# Reading a nanobody interface with a TusA family protein

The starting design is a 114-residue nanobody set against a sulfurtransferase TusA family protein from a Deltaproteobacteria bacterium, touching it with all three CDR loops and part of its framework.

Target: MSNSSPSSLPPTSWSPGDESLDLTGETCPFTFVRTRIALEALPIGGVLRVIVDHEPAVRNIPRSAREWGQEVLAVTVLAEQRWAIDLVRLVR

Starting nanobody: DVQLQESGGGLVQAGGSLRLSCAASGSLLKFRLVGWWRQAPGKEREFVARILNPGDTALADSVKGRFTISIDSAENTLALQMNRLKPEDTAVYYCFAALGRAYWGQGTQVTVSS

A model of the two together, with the target as the first chain:
Amino acid sequence: MSNSSPSSLPPTSWSPGDESLDLTGETCPFTFVRTRIALEALPIGGVLRVIVDHEPAVRNIPRSAREWGQEVLAVTVLAEQRWAIDLVRLVR
Amino acid sequence: DVQLQESGGGLVQAGGSLRLSCAASGSLLKFRLVGWWRQAPGKEREFVARILNPGDTALADSVKGRFTISIDSAENTLALQMNRLKPEDTAVYYCFAALGRAYWGQGTQVTVSS
Repeated sequence: MSNSSPSSLPPTSWSPGDESLDLTGETCPFTFVRTRIALEALPIGGVLRVIVDHEPAVRNIPRSAREWGQEVLAVTVLAEQRWAIDLVRLVR
Repeated sequence: DVQLQESGGGLVQAGGSLRLSCAASGSLLKFRLVGWWRQAPGKEREFVARILNPGDTALADSVKGRFTISIDSAENTLALQMNRLKPEDTAVYYCFAALGRAYWGQGTQVTVSS
């Protein structure tokens, strides 16, 4: 309940049925900690959009997700200093 | 907007084979990831196999050596060849495609009898 946020930005490729996690204002390593928790809550095949404004997270989240066995579908620039990272849960 | 349609499911005896196909309304090669998930009664939907374009493939441990995934670019279909089927493979199999958002097919039933 306390961890989830609705998307604050309307990305062109995102749909209302997808999960979104707004991490604006967060820094590493907490950006990935929160991302992992949100992905673990999704069913297999579930897609998570993570919104960040911390530039190192744009590299660190994809790297850490792949090391964990998940996959990155896209990294999209939404605005200056604001990115969407779309992840898919492939494994438990 | 992309539509996915599975075919090839059915009833087969243990040890048998089936080939599933998934037709897409757009080019499958433009998706970042295409694959197959399955859901057995009373269980969560689980990963079976995927292709991360341009050709990186992965299969679930439980199906490695028995299942093969491929794209037929000439027919624009995603295929899942399933050999040495076991009753544990009984499930609804879903075609999945993703590029920035996810698309699911309606599913095709595979039933493996002993």

Residues are numbered sequentially, without an antibody scheme, and belong to the nanobody unless marked as the target's. Arg32 and Ala98 rest on target Leu73, Leu33 and Leu52 on target Glu71, and Phe96 on target Val88. In the framework, Trp37 lies against target Ile44 and Leu90, Trp104 meets target Gly45, and Glu44 forms a salt bridge with target Arg92.

All structures and binding outcomes here are computational estimates, and none has been measured. Each trial mutates the best design so far, called the template.

## CDR1 and CDR3 at the target's strands and N-terminal loop

Problem 1. Arg32 in CDR1 leans on target Leu73 but lies near the like charge of target Arg66. What does R32A do?

Solution. The variant is predicted to bind worse, and the template stays. No reliable pose emerges. Losing the long side chain probably costs more than relieving the repulsion gains.

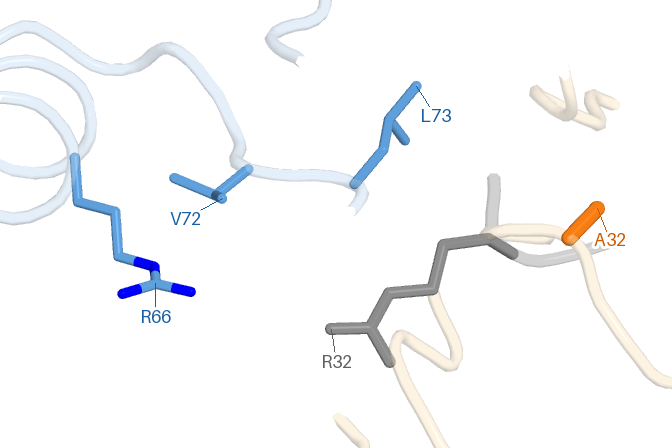
R32A near target Arg66, Val72 and Leu73, with the old side chain gray, the new one orange and target residues blue. Throughout, dashed lines are the polar contacts of just the one model drawn; some don't hold up in repeat predictions, and the text doesn't count them.

Problem 2. Gly100 in CDR3 only grazes target Leu73 and Asp86. How does G100S fare?

Solution. It is more likely to bind, by the model, and becomes the template. Ser100 rests on target Pro16 and Ala102 gains packing against target Trp14, though Leu33 leaves target Leu90. Serine is less flexible than glycine and may settle CDR3 against the target's N-terminal loop.

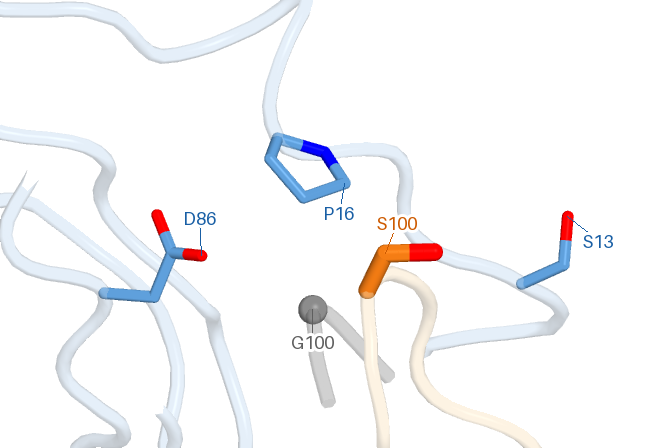
G100S beside target Ser13, Pro16 and Asp86.

Problem 3. Leu52 in CDR2 lies against target Glu71, and Ser100 against target Pro16. What follows from L52S with S100F?

Solution. The pair is predicted to bind worse and is dropped. Ser52 scarcely reaches target Glu71, and Phe100 only brushes target Ser15 and Pro16. Ala102 loses its packing on target Trp14, while Leu33 trades target Leu73 for Leu90. Both mutated sites lose contact, so either could be responsible.

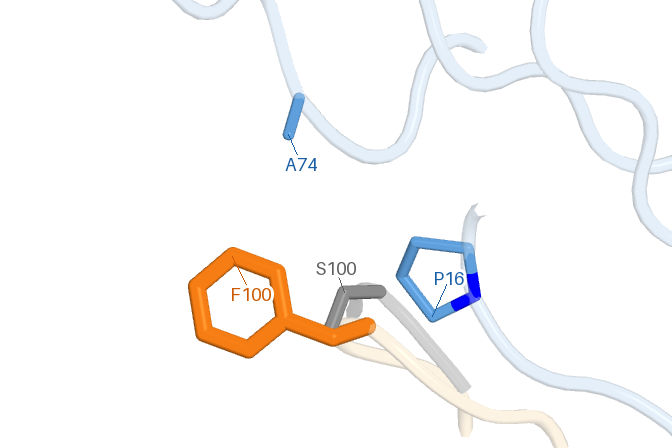
S100F near target Pro16 and Ala74.

Problem 4. Ala102 in CDR3 sits against target Trp14, and their backbones share a hydrogen bond. What is the effect of A102F?

Solution. The model makes this variant far less likely to bind, and it is set aside. It has no dependable pose. Where two backbones approach so closely, a phenyl ring probably lacks room.

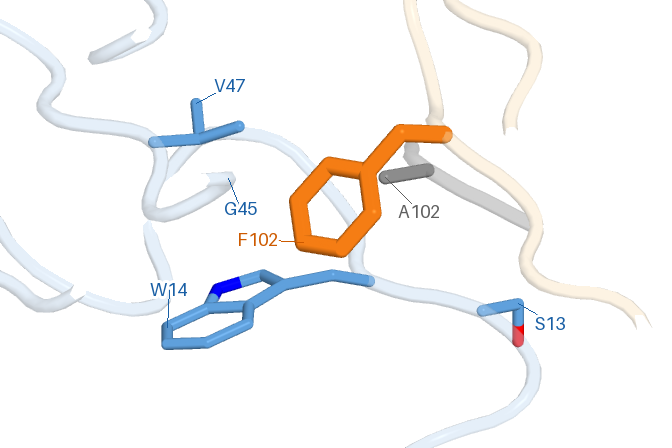
A102F among target Ser13, Trp14, Gly45 and Val47.

Problem 5. Leu33 in CDR1 contacts target Glu71 and Leu73, while Ala102 still lies on target Trp14. What do L33V and A102S do together?

Solution. This design is predicted to bind far better and takes over as the template. Val33 meets target Glu71 and Leu90, and Ser102 hydrogen-bonds to the backbone of target Gly45. Arg32 gains a salt bridge with target Glu71, Phe96 packs against target Leu90, and Trp104 reaches target Ile44. A shorter hydrophobic side chain and an added hydroxyl may seat the nanobody more snugly, but their shares cannot be separated.

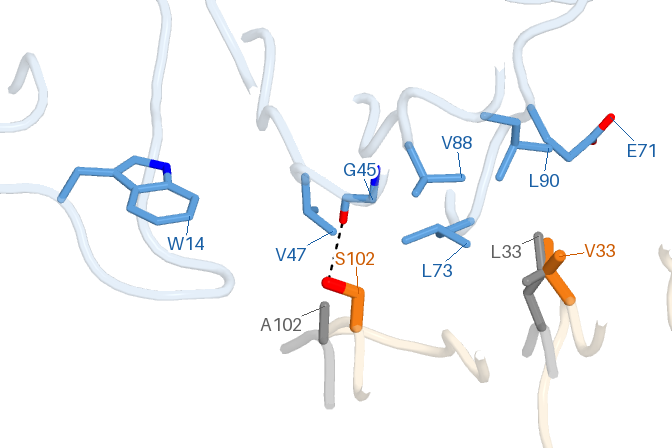
L33V and A102S with target Trp14, Gly45, Glu71 and Leu90.

## Around target Arg66, Glu71 and Leu73

Problem 6. Arg32 now pairs with target Glu71 and rests on target Leu73, which Leu99 in CDR3 hardly touches. How do R32H and L99Y compare?

Solution. The variant is much less likely to bind, by the model, and is discarded. The pose moves, and both new residues merely skim target Leu73. Glu44 loses its salt bridge to target Arg92, and Ala98 its packing on target Leu73. Histidine, shorter and mostly uncharged, may be a poor substitute for arginine, though Tyr99 could contribute.

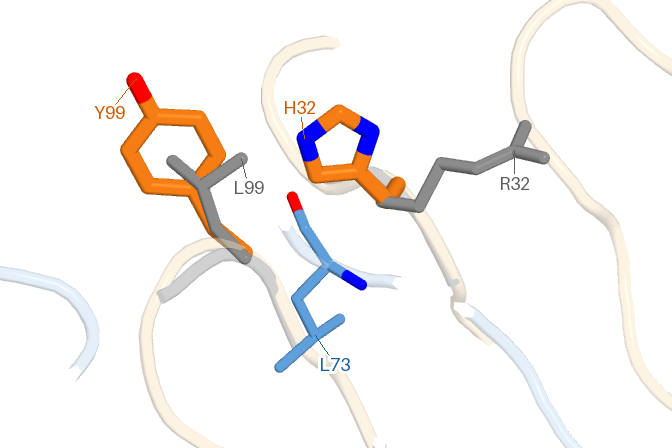
R32H and L99Y beside target Leu73.

Problem 7. With the same contacts in place, Arg32 on target Glu71 and Leu73 and Leu99 just reaching the latter, what about R32I with L99F?

Solution. Predicted binding is far worse, so the template holds. The model cannot place this variant with confidence. Isoleucine cannot form the salt bridge, but the added ring at 99 might also interfere.

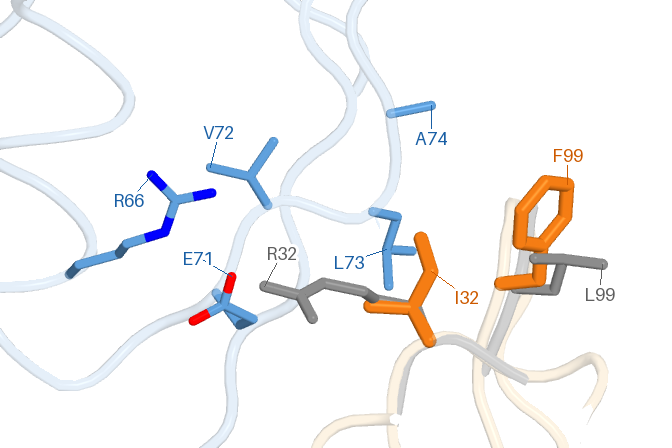
R32I and L99F near target Arg66, Glu71 and Leu73.

Problem 8. Arg32 has its salt bridge to target Glu71, and Arg101 in CDR3 barely meets target Ser15 and Pro16. What comes of R32K with R101S?

Solution. The pair is predicted to bind better and is carried forward. Lys32, still near target Arg66, gives up the salt bridge and packing for a hydrogen bond to the backbone of target Val72. Ser101 packs against and hydrogen-bonds to target Ser15, and Trp104 gains contact with target Thr12. Either new hydrogen bond could help, and the salt bridge appears dispensable.

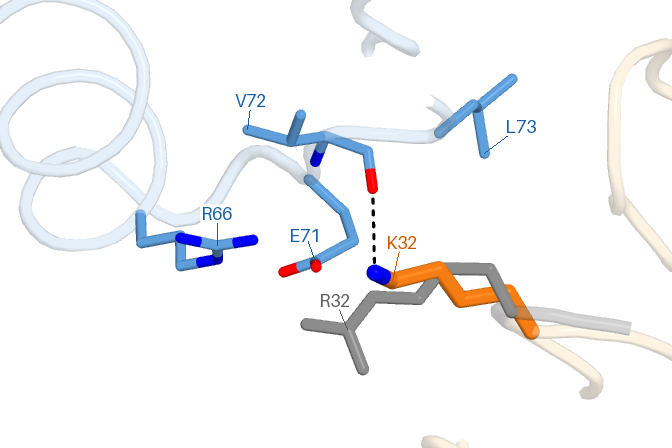
R32K with target Arg66, Glu71, Val72 and Leu73.

Problem 9. Lys32 bonds to the backbone of target Val72, close to the positive target Arg66. What does K32I do alone?

Solution. It is predicted to bind far worse, and lysine stays. No trustworthy pose is found. As with alanine, removing the charge brings no benefit, suggesting that this site needs a long side chain with a hydrogen-bond donor at its tip.

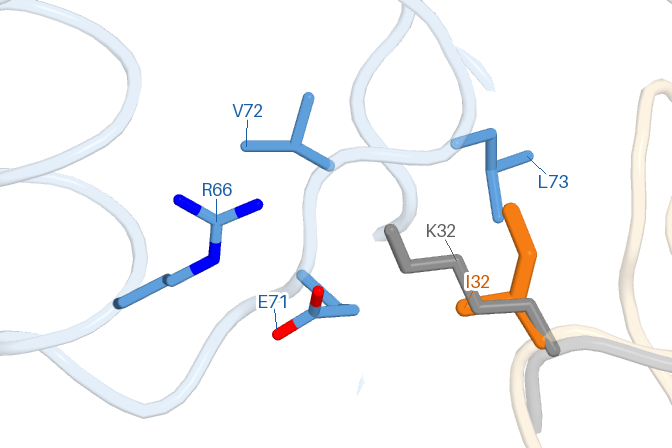
K32I with target Arg66, Glu71, Val72 and Leu73.

## Along CDR3 and across to CDR1

Problem 10. In CDR3, Ala98 now only grazes target Leu73, and Tyr103 rests on target Ser13. How do A98L and Y103W fare?

Solution. Together they make binding far less likely, by the model, and neither is kept. The pose is uncertain. Both add bulk, so crowding is plausible, but no contacts show where.

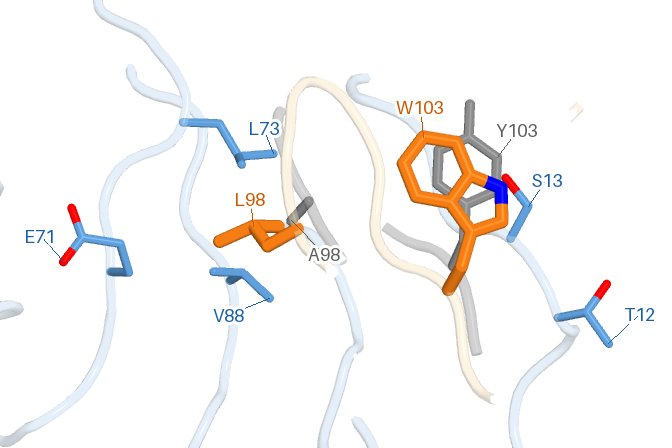
A98L and Y103W near target Thr12, Ser13, Leu73 and Val88.

Problem 11. Phe96 covers target Gly45 and Leu90, while Ser102 hydrogen-bonds to the backbones of target Trp14 and Gly45. What happens with F96L and S102Y?

Solution. This variant is predicted to bind much worse and is dropped. It lacks a convincing pose. Tyrosine probably crowds position 102 as phenylalanine seemed to, which leaves the effect of Leu96 unknown.

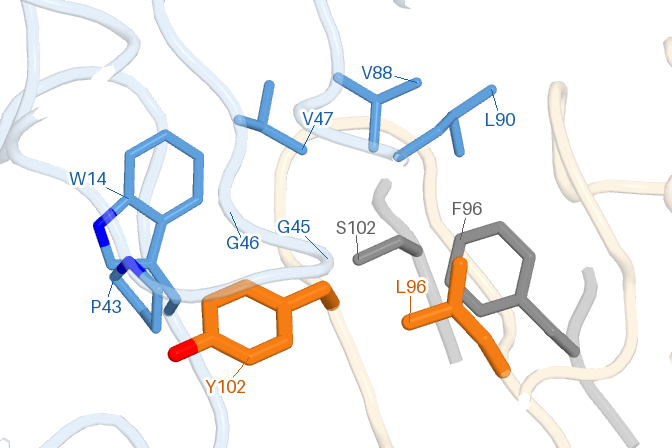
F96L and S102Y among target Trp14, Gly45, Val88 and Leu90.

Problem 12. Val33 touches target Glu71 and Leu90, and the Ser102 hydroxyl reaches the backbone of target Gly45. What do V33L and S102G change?

Solution. By the model, binding becomes far less likely, and the template stands. The nanobody shifts. Gly102 keeps the backbone bond to target Trp14 but has none to target Gly45. Leu33 moves from target Leu90 to Leu73, and Phe96 from target Leu90 to Val88. Lys32 loses its bond to target Val72, and framework Phe47 its contact with target Val91. This supports the value of Val33 and Ser102 as a pair, without separating them.

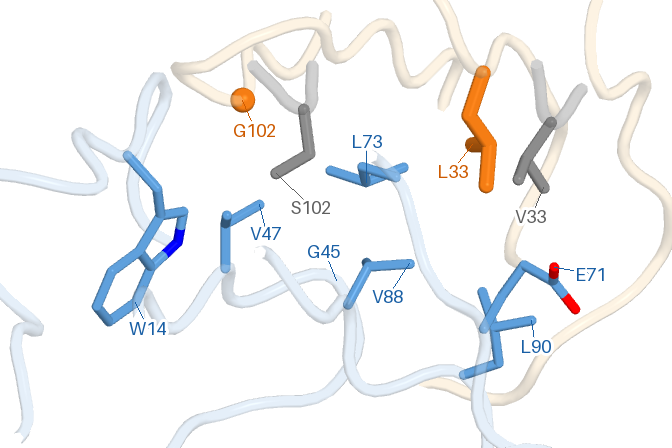
V33L and S102G with target Trp14, Gly45, Glu71, Leu73 and Leu90.

Problem 13. Lys32 reaches the backbone of target Val72, and Phe96 lies on target Gly45 and Leu90. What results from K32S with F96Y?

Solution. The design is predicted to bind far worse and is not kept. Its placement is unreliable. Serine is probably too short to replace lysine, and the hydroxyl of Tyr96 may also sit poorly on a nonpolar patch.

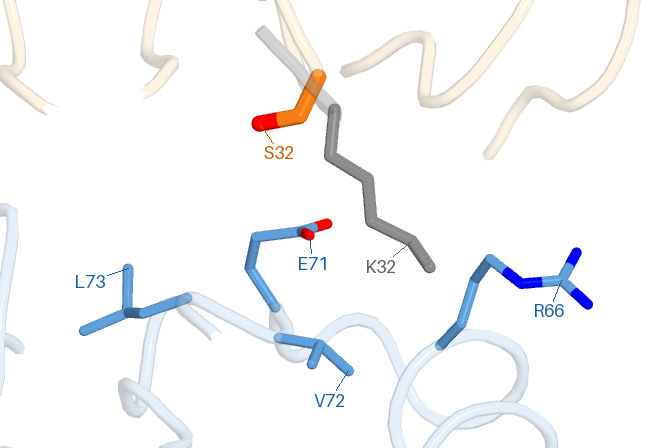
K32S near target Arg66, Glu71, Val72 and Leu73.

Problem 14. Ser100 now lightly touches target Pro16, Val47 and Leu73, and Ser102 bonds to target Trp14 and Gly45. What about S100K with S102W?

Solution. The model rates this pair much less likely to bind, leaving the template unchanged. No firm pose appears. Another ring at 102 could explain the result, so little can be said of Lys100.

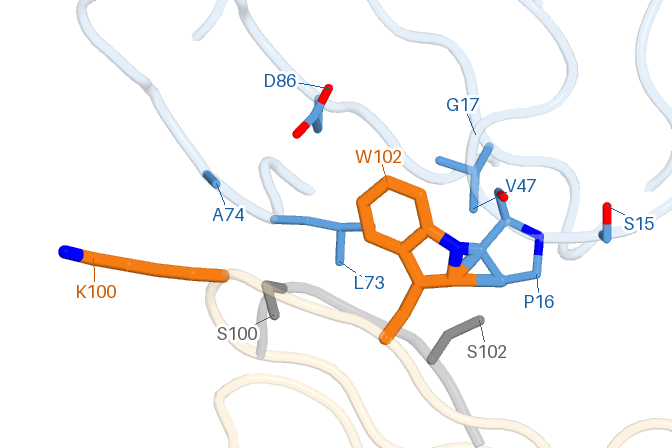
S100K and S102W near target Ser15, Pro16, Val47 and Asp86.

Problem 15. Val33 lies on target Glu71 and Leu90, while Ser100 just brushes target Pro16, Val47 and Leu73. How do V33P and S100A compare?

Solution. They are predicted to bind far worse and are discarded. The model settles on no clear pose. Proline restricts the backbone and may distort CDR1, although the lost hydroxyl at 100 could matter too.

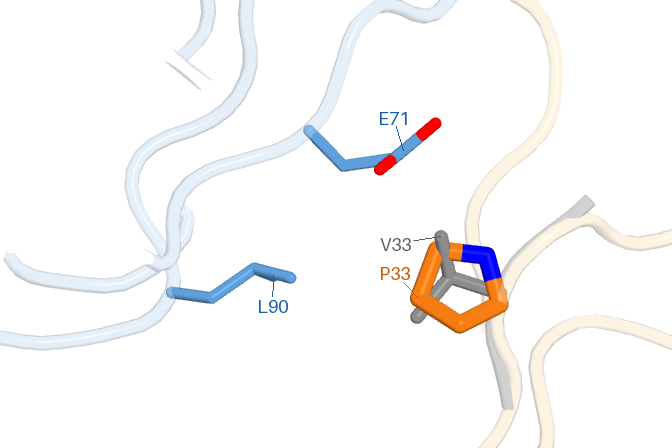
V33P beside target Glu71 and Leu90.

Problem 16. Ser100 skims target Pro16, Val47 and Leu73, and Ser102 links the backbones of target Trp14 and Gly45. What do S100V and S102L do?

Solution. This variant is far less likely to bind, by the model, and the template remains. Its pose is in doubt. Leucine at 102 adds bulk and cannot make the side-chain hydrogen bond, a likely cost, while the part played by Val100 is unresolved.

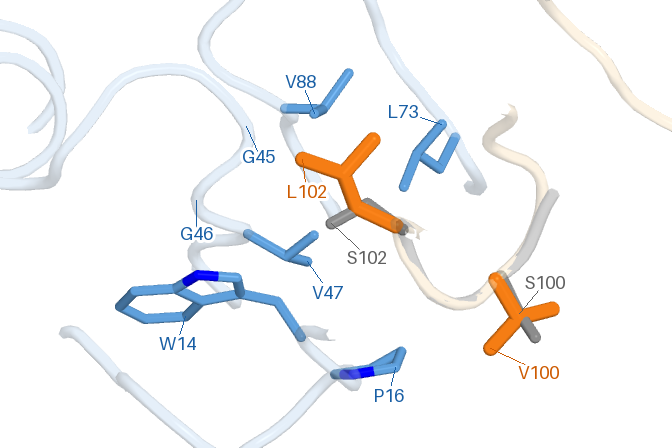
S100V and S102L among target Trp14, Pro16, Gly45 and Val47.

## What this target wants from a binder

The best design comes from trial 8 and carries R32K, L33V, G100S, R101S and A102S. It has a confidently modelled interface and is predicted to bind far better than the start.

Final nanobody: DVQLQESGGGLVQAGGSLRLSCAASGSLLKFKVVGWWRQAPGKEREFVARILNPGDTALADSVKGRFTISIDSAENTLALQMNRLKPEDTAVYYCFAALSSSYWGQGTQVTVSS

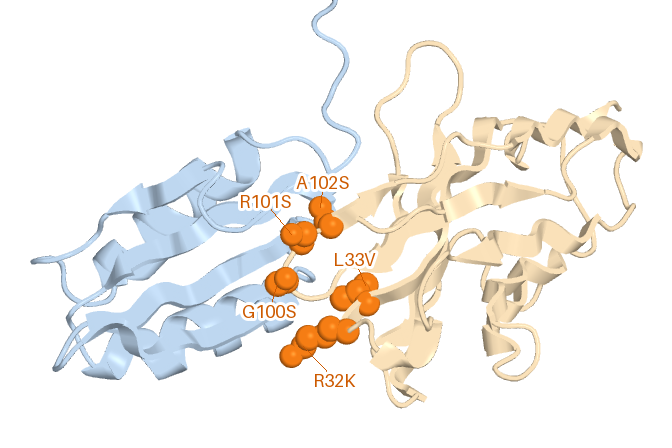
The final complex, with the target pale blue, the nanobody pale orange and the side chains that differ from the start as orange spheres.

The predictions favor a CDR3 lying close along the target's N-terminal loop. Ser101 bonds to target Ser15, Tyr103 rests on target Ser13, and the backbones of Ser102 and Trp104 pair with those of target Trp14 and Thr12. Serine suits 100 and 101, and at 102 it is small yet able to bond to target Gly45.

They also favor nonpolar packing around target Ile44, Gly45 and Leu90, supplied by Val33, Trp37, Phe96 and Trp104, with Phe47 on target Val91 and Leu52 on target Glu71. Position 32 prefers a long, positive hydrogen-bond donor, lysine or arginine, despite nearby target Arg66.

The clearest things to avoid, by the model, are a short or hydrophobic residue at 32 and bulk at 102. Proline at 33, replacements for Leu52 or Phe96, and larger residues at 98, 99, 100 or 103 are also suspect, though each is tested only alongside another mutation.